Biochemist: An arginine stands out among the threonines on the strands of this site, which belongs to a fimbrial subunit from Pseudomonadota. Our binder is a nanobody.

The target sequence is: MPQTANRKPQTANRKPQTANRKPQLGAVLGVLALLGPPAHAADGLITITGEITDTTCKIEGKEPPHNLLVTLPKISTSALKTAGQTAGSTLFTIKLTDCPASLSGKVSAYFEHGSTTDFDTDNLIAYTPSADVTAAAATLPASPGTVAQNVQIQIANTDGTQVKLGHPFAEQNSATFTLVNTSSSDTHKTATLRYLARYVKTGDSAISAGKVVSYVQYSIAYP

The starting nanobody is: QVQLVESGGGLVQPGGSLRLSCAASGFTFSSSLMTWVRQAPGKGPEWIATIIPDDTTFRDDSTKGRFTISRDNAKNTLYLQMTSLKPEDTALYYCTAAVLLPEEQLVSRDYRGPGTQVTVSS

The two are predicted to dock like this:
């Protein structure tokens, strides 16, 4: 016994909204003939929640944004022969300073996915730049260069596990760091976030020699 | 229980050499970030060198290659080889470990040892 007649109260509407709709309020109809199966105009309701805070830290002693340049070592193509191999691991840090004394708990870097993210490999797409890159970029370039073949740039935790750049924050596997007092006499908080950047072989074919660049935006995930 | 215990310090003449050891237990040594730090009286802590799980090392340029960090995963021991020692190297030397704990939301836990005294004096 199908209830299909009550599933499309707007049968003329061919483009149902998939965006956030108002919470459904239960309606009690005053007539028994109107108590048939509920009708709905959409496939469902998506609820999106979040939090915005101004109880935040400086980065390296400065107000955000703080842009970083991470320079990987020059390596031989012979260091990257087999898909999945990594080389040139480079420790970089994001030092949170002058955090309010009331701030407590754990922080992490959220590496924001975007146009430079390979969603299949969870790495950064590597590009051959048209000119040497010697300074931190202020914005994500619209045209970062020609895609380098068979090599990408990977972000990892210090134990060598990958930070999964194509995943949402909760699934990204980004390490967490506990906020602590700056000193015994300074109750402002600090944390030093530690990660690796490295080359990763992504295909079975040979890697072209040359300079590479990539970019990732980051945010601090506050407790 | 995590433990870090340094040894190998002592009194040495200028130009001499020492090898410091840091014996580690109670965590997965081979997957941890390990660091040597020194602190002279009245001064803040000074970073010397770091080693990561793939044995890549990072050293402060001020020691100009006189100090070399290494480790032996079979012995759970971190080393600092110091050469061409100077009176300015006189300090308490200690190791630290940064250990990632997957069951605690991949939190980094930092540990340090009590240190070993190095005194460079004629």

Structural biologist: Numbering runs sequentially along each chain, with no antibody scheme. All the structures and effects on binding we discuss are computed predictions, not laboratory measurements. Each candidate is compared with the reference, the best design so far.

Biochemist: What does S108T do in CDR3?

Structural biologist: It ranks far worse. The binder's Ser108 makes a backbone-to-backbone hydrogen bond with target Thr176 and rests against target Phe177. Threonine leaves no reliable pose, so crowding by its extra methyl is only a guess.

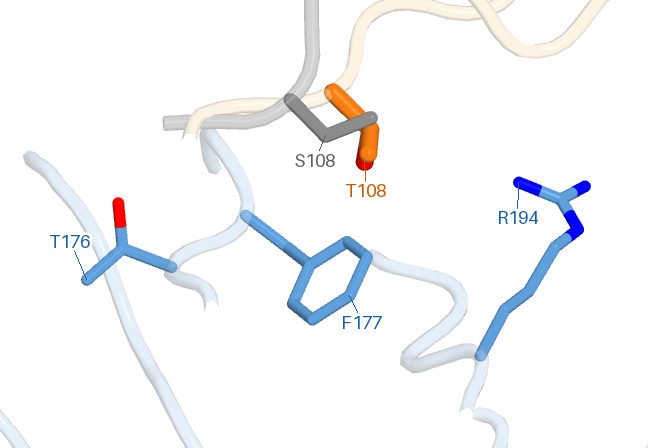
S108T is shown with the old side chain gray, the new one orange, and target Thr176, Phe177 and Arg194 blue. Dashes in these pictures mark polar contacts in a single prediction; the description keeps to bonds found in a majority of the models.

Biochemist: And S108K?

Structural biologist: It is computed to be highly unfavorable. Serine's contacts give way to an uncertain placement, perhaps because a long, positive lysine sits poorly near target Arg194.

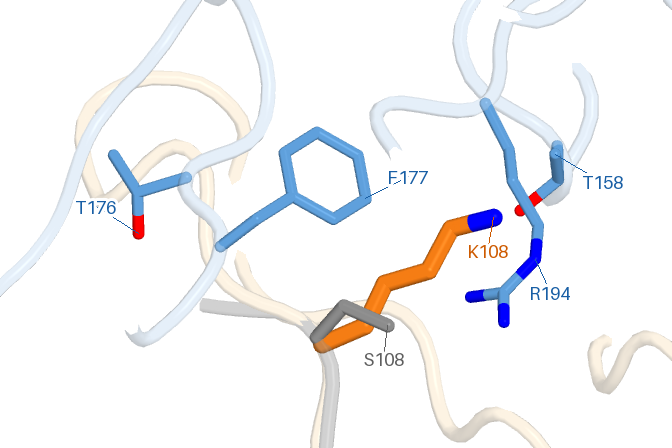
S108K is overlaid on the earlier pose beside target Thr176, Phe177 and Arg194.

Biochemist: How about D110Q, in the same loop?

Structural biologist: This change is predicted to destabilize the complex greatly. The binder's Asp110 forms a salt bridge with target Arg194. Neutral glutamine cannot supply that charge, and no dependable pose emerges.

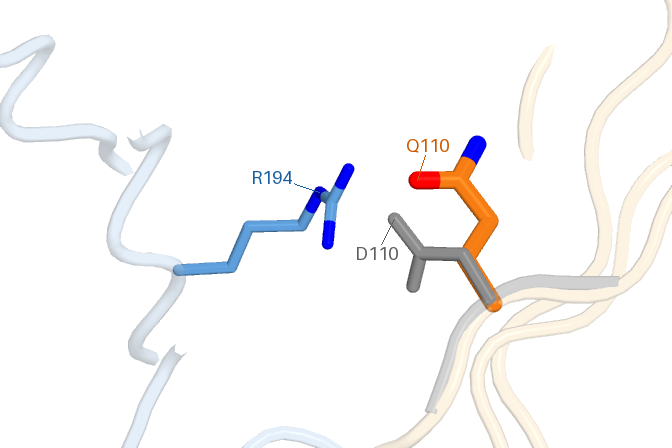
D110Q is overlaid on the earlier pose beside target Arg194.

Biochemist: What happens with Q105S?

Structural biologist: It ranks worse. The binder's Gln105 hydrogen-bonds through its backbone to target Thr176, while the serine candidate has no clear placement. Serine has the same backbone atoms, so that contact doesn't explain the result.

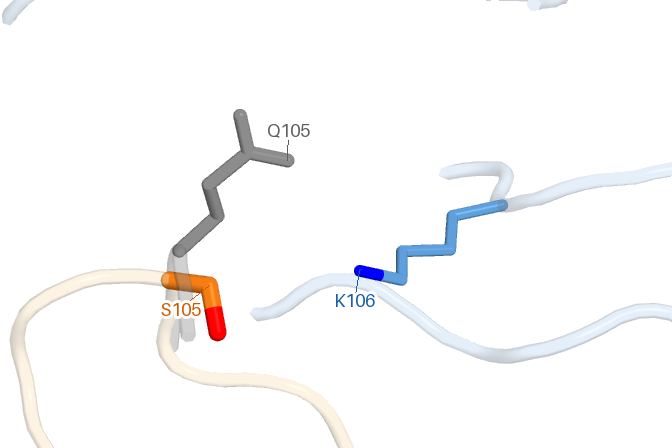
Q105S appears with target Lys106.

Biochemist: And V107T?

Structural biologist: That ranks better and becomes the reference. The binder's Val107 touches target Lys106 and bonds to target Thr176 through its backbone. Threonine has a similar shape but hydrogen-bonds to Thr176 with its side chain, which probably suits this polar patch.

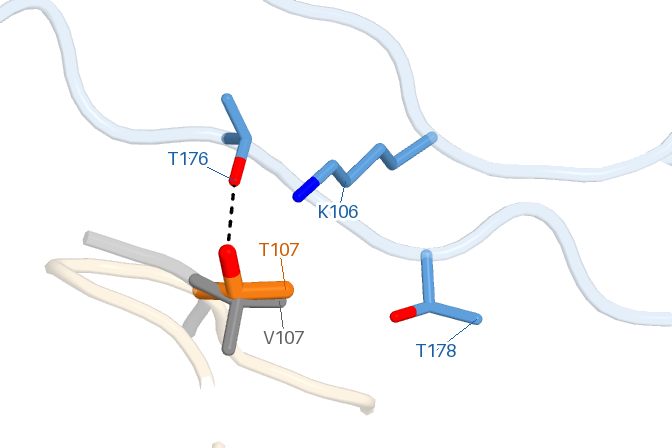
V107T appears with target Lys106, Thr176 and Thr178.

Biochemist: Over in CDR2, what about F58L?

Structural biologist: It is expected to be a much weaker binder. The ring of Phe58 lies against target Thr90, Leu91 and Leu196. Leucine gives no trustworthy pose, possibly because it covers too little of this largely nonpolar surface.

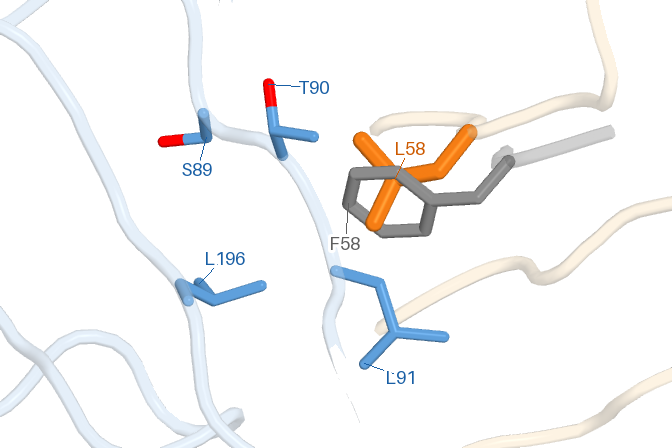
F58L appears with target Thr90, Leu91 and Leu196.

Biochemist: How does D110Y fare?

Structural biologist: It ranks far worse. Tyrosine replaces the charged partner of target Arg194 with a neutral ring, and the nanobody's position becomes uncertain. Bulk apparently cannot stand in for the salt bridge.

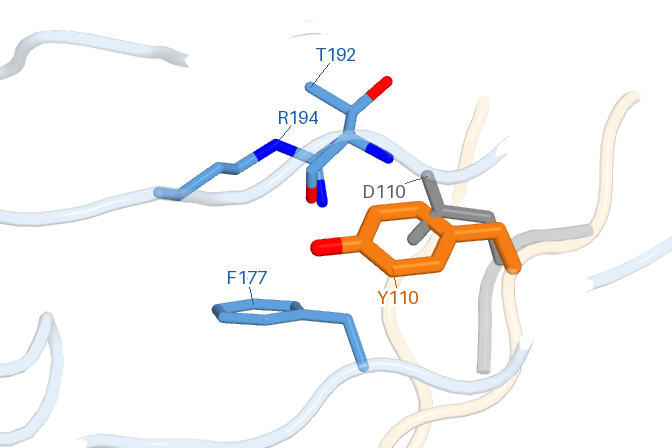
D110Y is overlaid on the earlier pose beside target Phe177, Thr192 and Arg194.

Biochemist: What about I52N in CDR2?

Structural biologist: It is computed to be very unfavorable. The binder's Ile52 only grazes target Thr158 in this reference, which hardly explains why asparagine leaves no convincing pose. A polar amide may be unwelcome near target Leu196, or isoleucine may support its own loop.

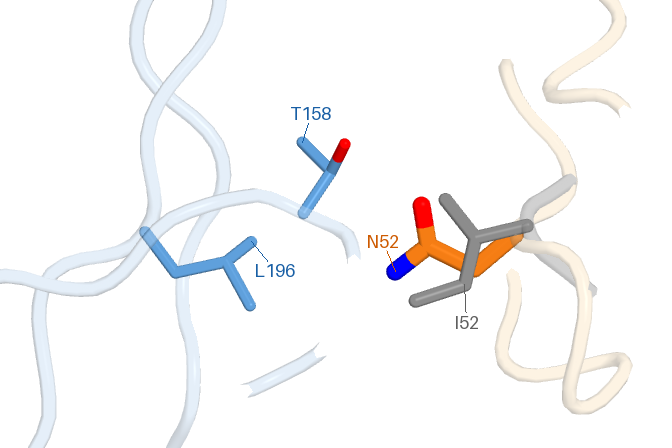
I52N is overlaid on the earlier pose beside target Thr158 and Leu196.

Biochemist: And T107Y?

Structural biologist: The candidate ranks far worse. The binder's Thr107 hydrogen-bonds to target Thr176, whereas the tyrosine version cannot be placed reliably. Since valine and threonine both fit, the position may need a compact side chain.

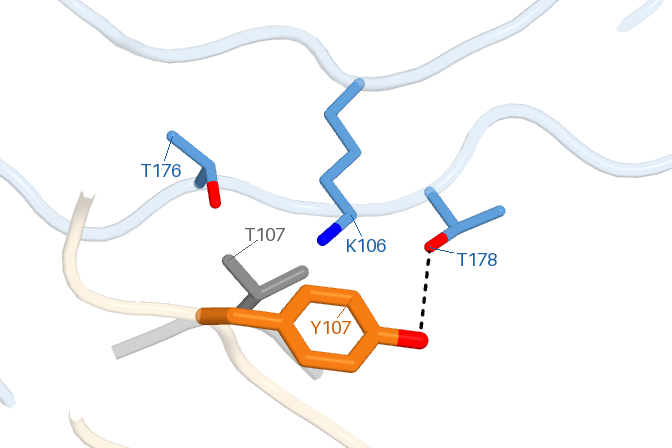
T107Y appears with target Lys106, Thr176 and Thr178.

Biochemist: Next door, what does L106F do?

Structural biologist: It is predicted to destabilize the complex severely. The binder's Leu106 contacts target Asn157, Asn173 and Ala175 and pairs backbones with Thr176. Phenylalanine keeps all but Asn157, and binder Thr107 gains packing against Thr176. Such modest differences don't account for so large a drop.

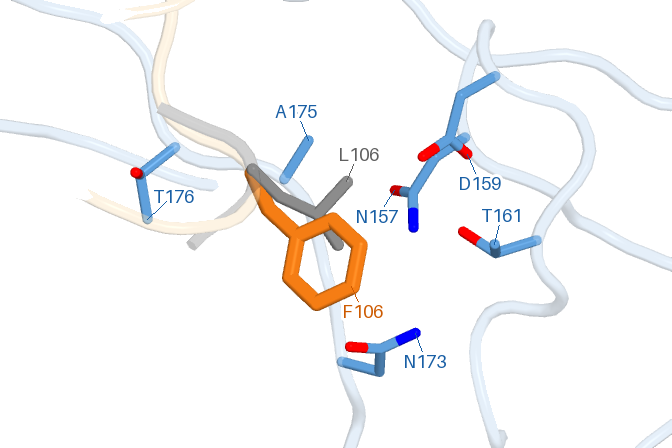
L106F appears with target Asn157, Asn173, Ala175 and Thr176.

Biochemist: What comes of D110P?

Structural biologist: A much weaker binder is expected. Proline removes the charge that pairs with target Arg194 and constrains the backbone, and the pose is unresolved. Lost charge, shared with glutamine and tyrosine, is the likeliest common cause.

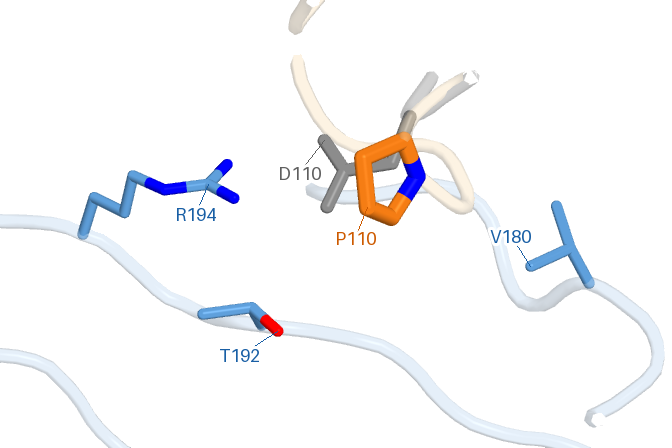
D110P is overlaid on the earlier pose beside target Val180, Thr192 and Arg194.

Biochemist: And S108Y?

Structural biologist: It is predicted to stabilize the complex, and joins V107T in the reference. By this stage the backbone of binder Ser108 bonds to target Thr176 and Thr178. Tyrosine preserves those bonds and adds packing against target Ala175 and Phe177, though binder Leu106 loses touch with target Asn173. A flat ring plausibly covers this patch as threonine and lysine cannot.

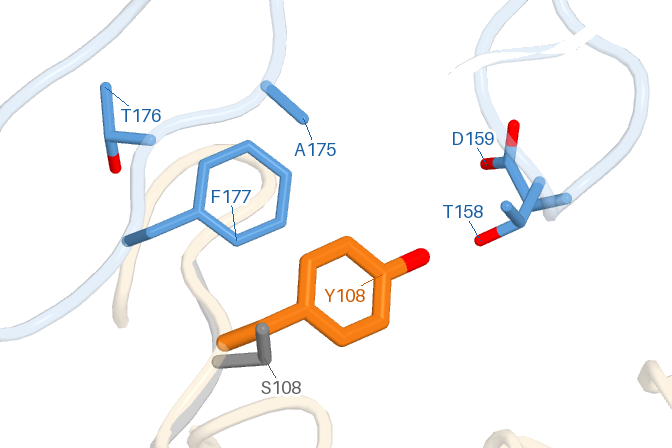
S108Y appears with target Ala175, Thr176 and Phe177.

Biochemist: In CDR1, how does L33V fare?

Structural biologist: It is computed to be favorable and is carried forward too. The binder's Leu33 touches target Thr158 and Arg194. Valine keeps only Thr158, and binder Ile52 now settles against that threonine as well. The shorter side chain may let its neighbor approach more closely.

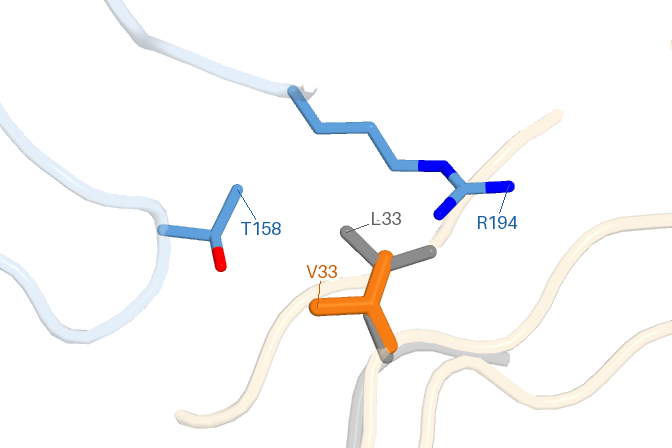
L33V appears with target Thr158 and Arg194.

Biochemist: What does F58L do in this reference?

Structural biologist: It ranks far worse again. Phenylalanine spans target Ser89, Thr90, Leu91 and Leu196, while leucine reaches only Thr90 and Leu91. That supports the idea that the ring's breadth matters.

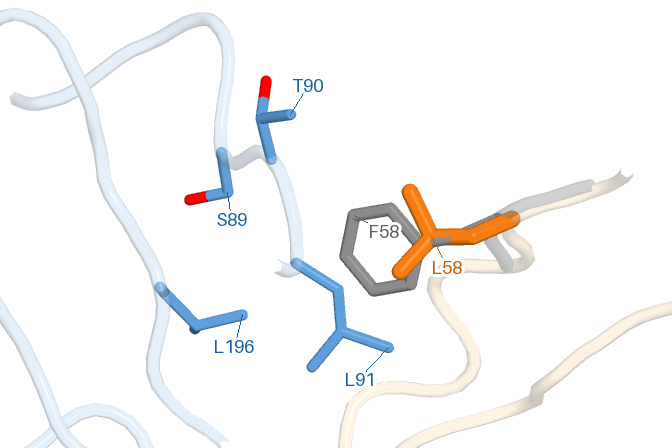
F58L appears with target Ser89, Thr90, Leu91 and Leu196.

Biochemist: And L106F on this background?

Structural biologist: It is expected to be a weaker binder. Phenylalanine retains leucine's contacts with target Asn157, Ala175 and Thr176, adding Asp159, Asn173 and further backbone bonding to Thr176. The contacts don't explain the loss, though a large ring may be awkward among these polar loop residues.

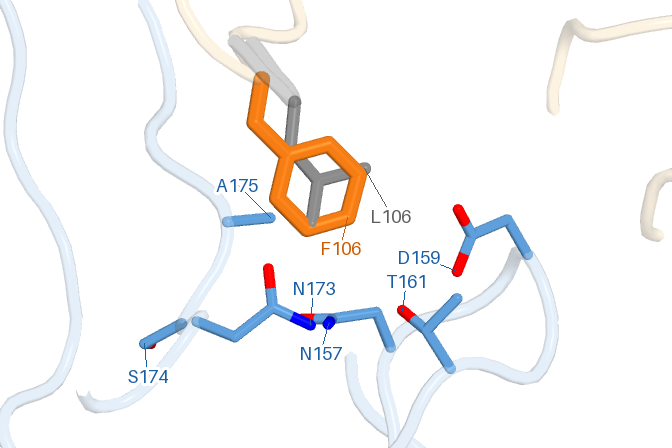
L106F appears with target Asn157, Asp159, Asn173 and Ala175.

Biochemist: What about Y108T?

Structural biologist: It ranks worse. The backbone bonds to target Thr176 and Thr178 survive, but tyrosine's packing against Ala175 and Phe177 disappears. Binder Leu106 and Thr107 gain packing with target Asn173 and Thr176, respectively, apparently too little to compensate.

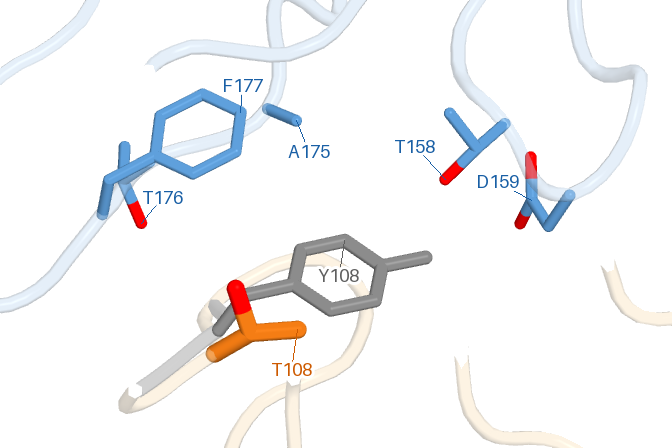
Y108T appears with target Ala175, Thr176 and Phe177.

Biochemist: And Y108N?

Structural biologist: That is computed to be strongly unfavorable. Asparagine keeps the backbone bonds and the contact with target Phe177, and adds a hydrogen bond to the backbone of target Thr176, but loses Ala175. An extra polar bond seems a poor exchange for the aromatic surface.

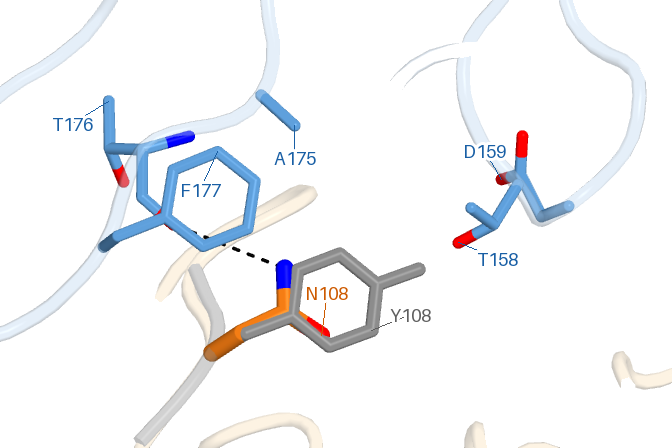
Y108N appears with target Ala175, Thr176 and Phe177.

Biochemist: Which design ranks best overall?

Structural biologist: The one carrying L33V/V107T/S108Y, which ranks far better than the start and has a confidently predicted interface.

Its sequence is: QVQLVESGGGLVQPGGSLRLSCAASGFTFSSSVMTWVRQAPGKGPEWIATIIPDDTTFRDDSTKGRFTISRDNAKNTLYLQMTSLKPEDTALYYCTAAVLLPEEQLTYRDYRGPGTQVTVSS

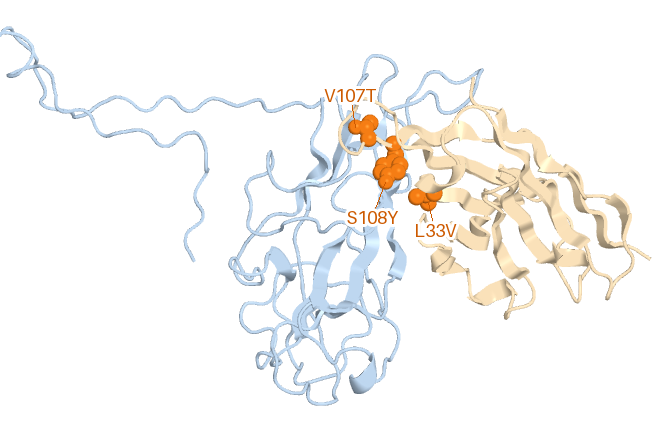
The whole final complex shows the target pale blue and the binder pale orange, with the L33V/V107T/S108Y side chains as orange spheres.

Biochemist: So what does this target want from a binder?

Structural biologist: The predictions favor a CDR3 that pairs its backbone with the target strand at Thr176 and Thr178. Along that binder loop, they prefer leucine at 106, a compact hydrogen-bonding threonine at 107, tyrosine at 108 to cover target Ala175 and Phe177, and a negative aspartate at 110 facing target Arg194.

Elsewhere on the binder, they favor the broad ring of Phe58 over target Leu91 and Leu196, with nonpolar Ile52 and small Val33 against target Thr158. Binder Glu104 also forms a modelled salt bridge with target Lys106, though no candidate tests it.

They disfavor removing the charge at 110, shrinking Phe58 or Gln105, putting asparagine at 52, placing rings at 106 or 107, and using threonine, lysine or asparagine at 108. Aromatic bulk is predicted to help at some positions and hurt at others, and extra contacts alone do not ensure a better rank.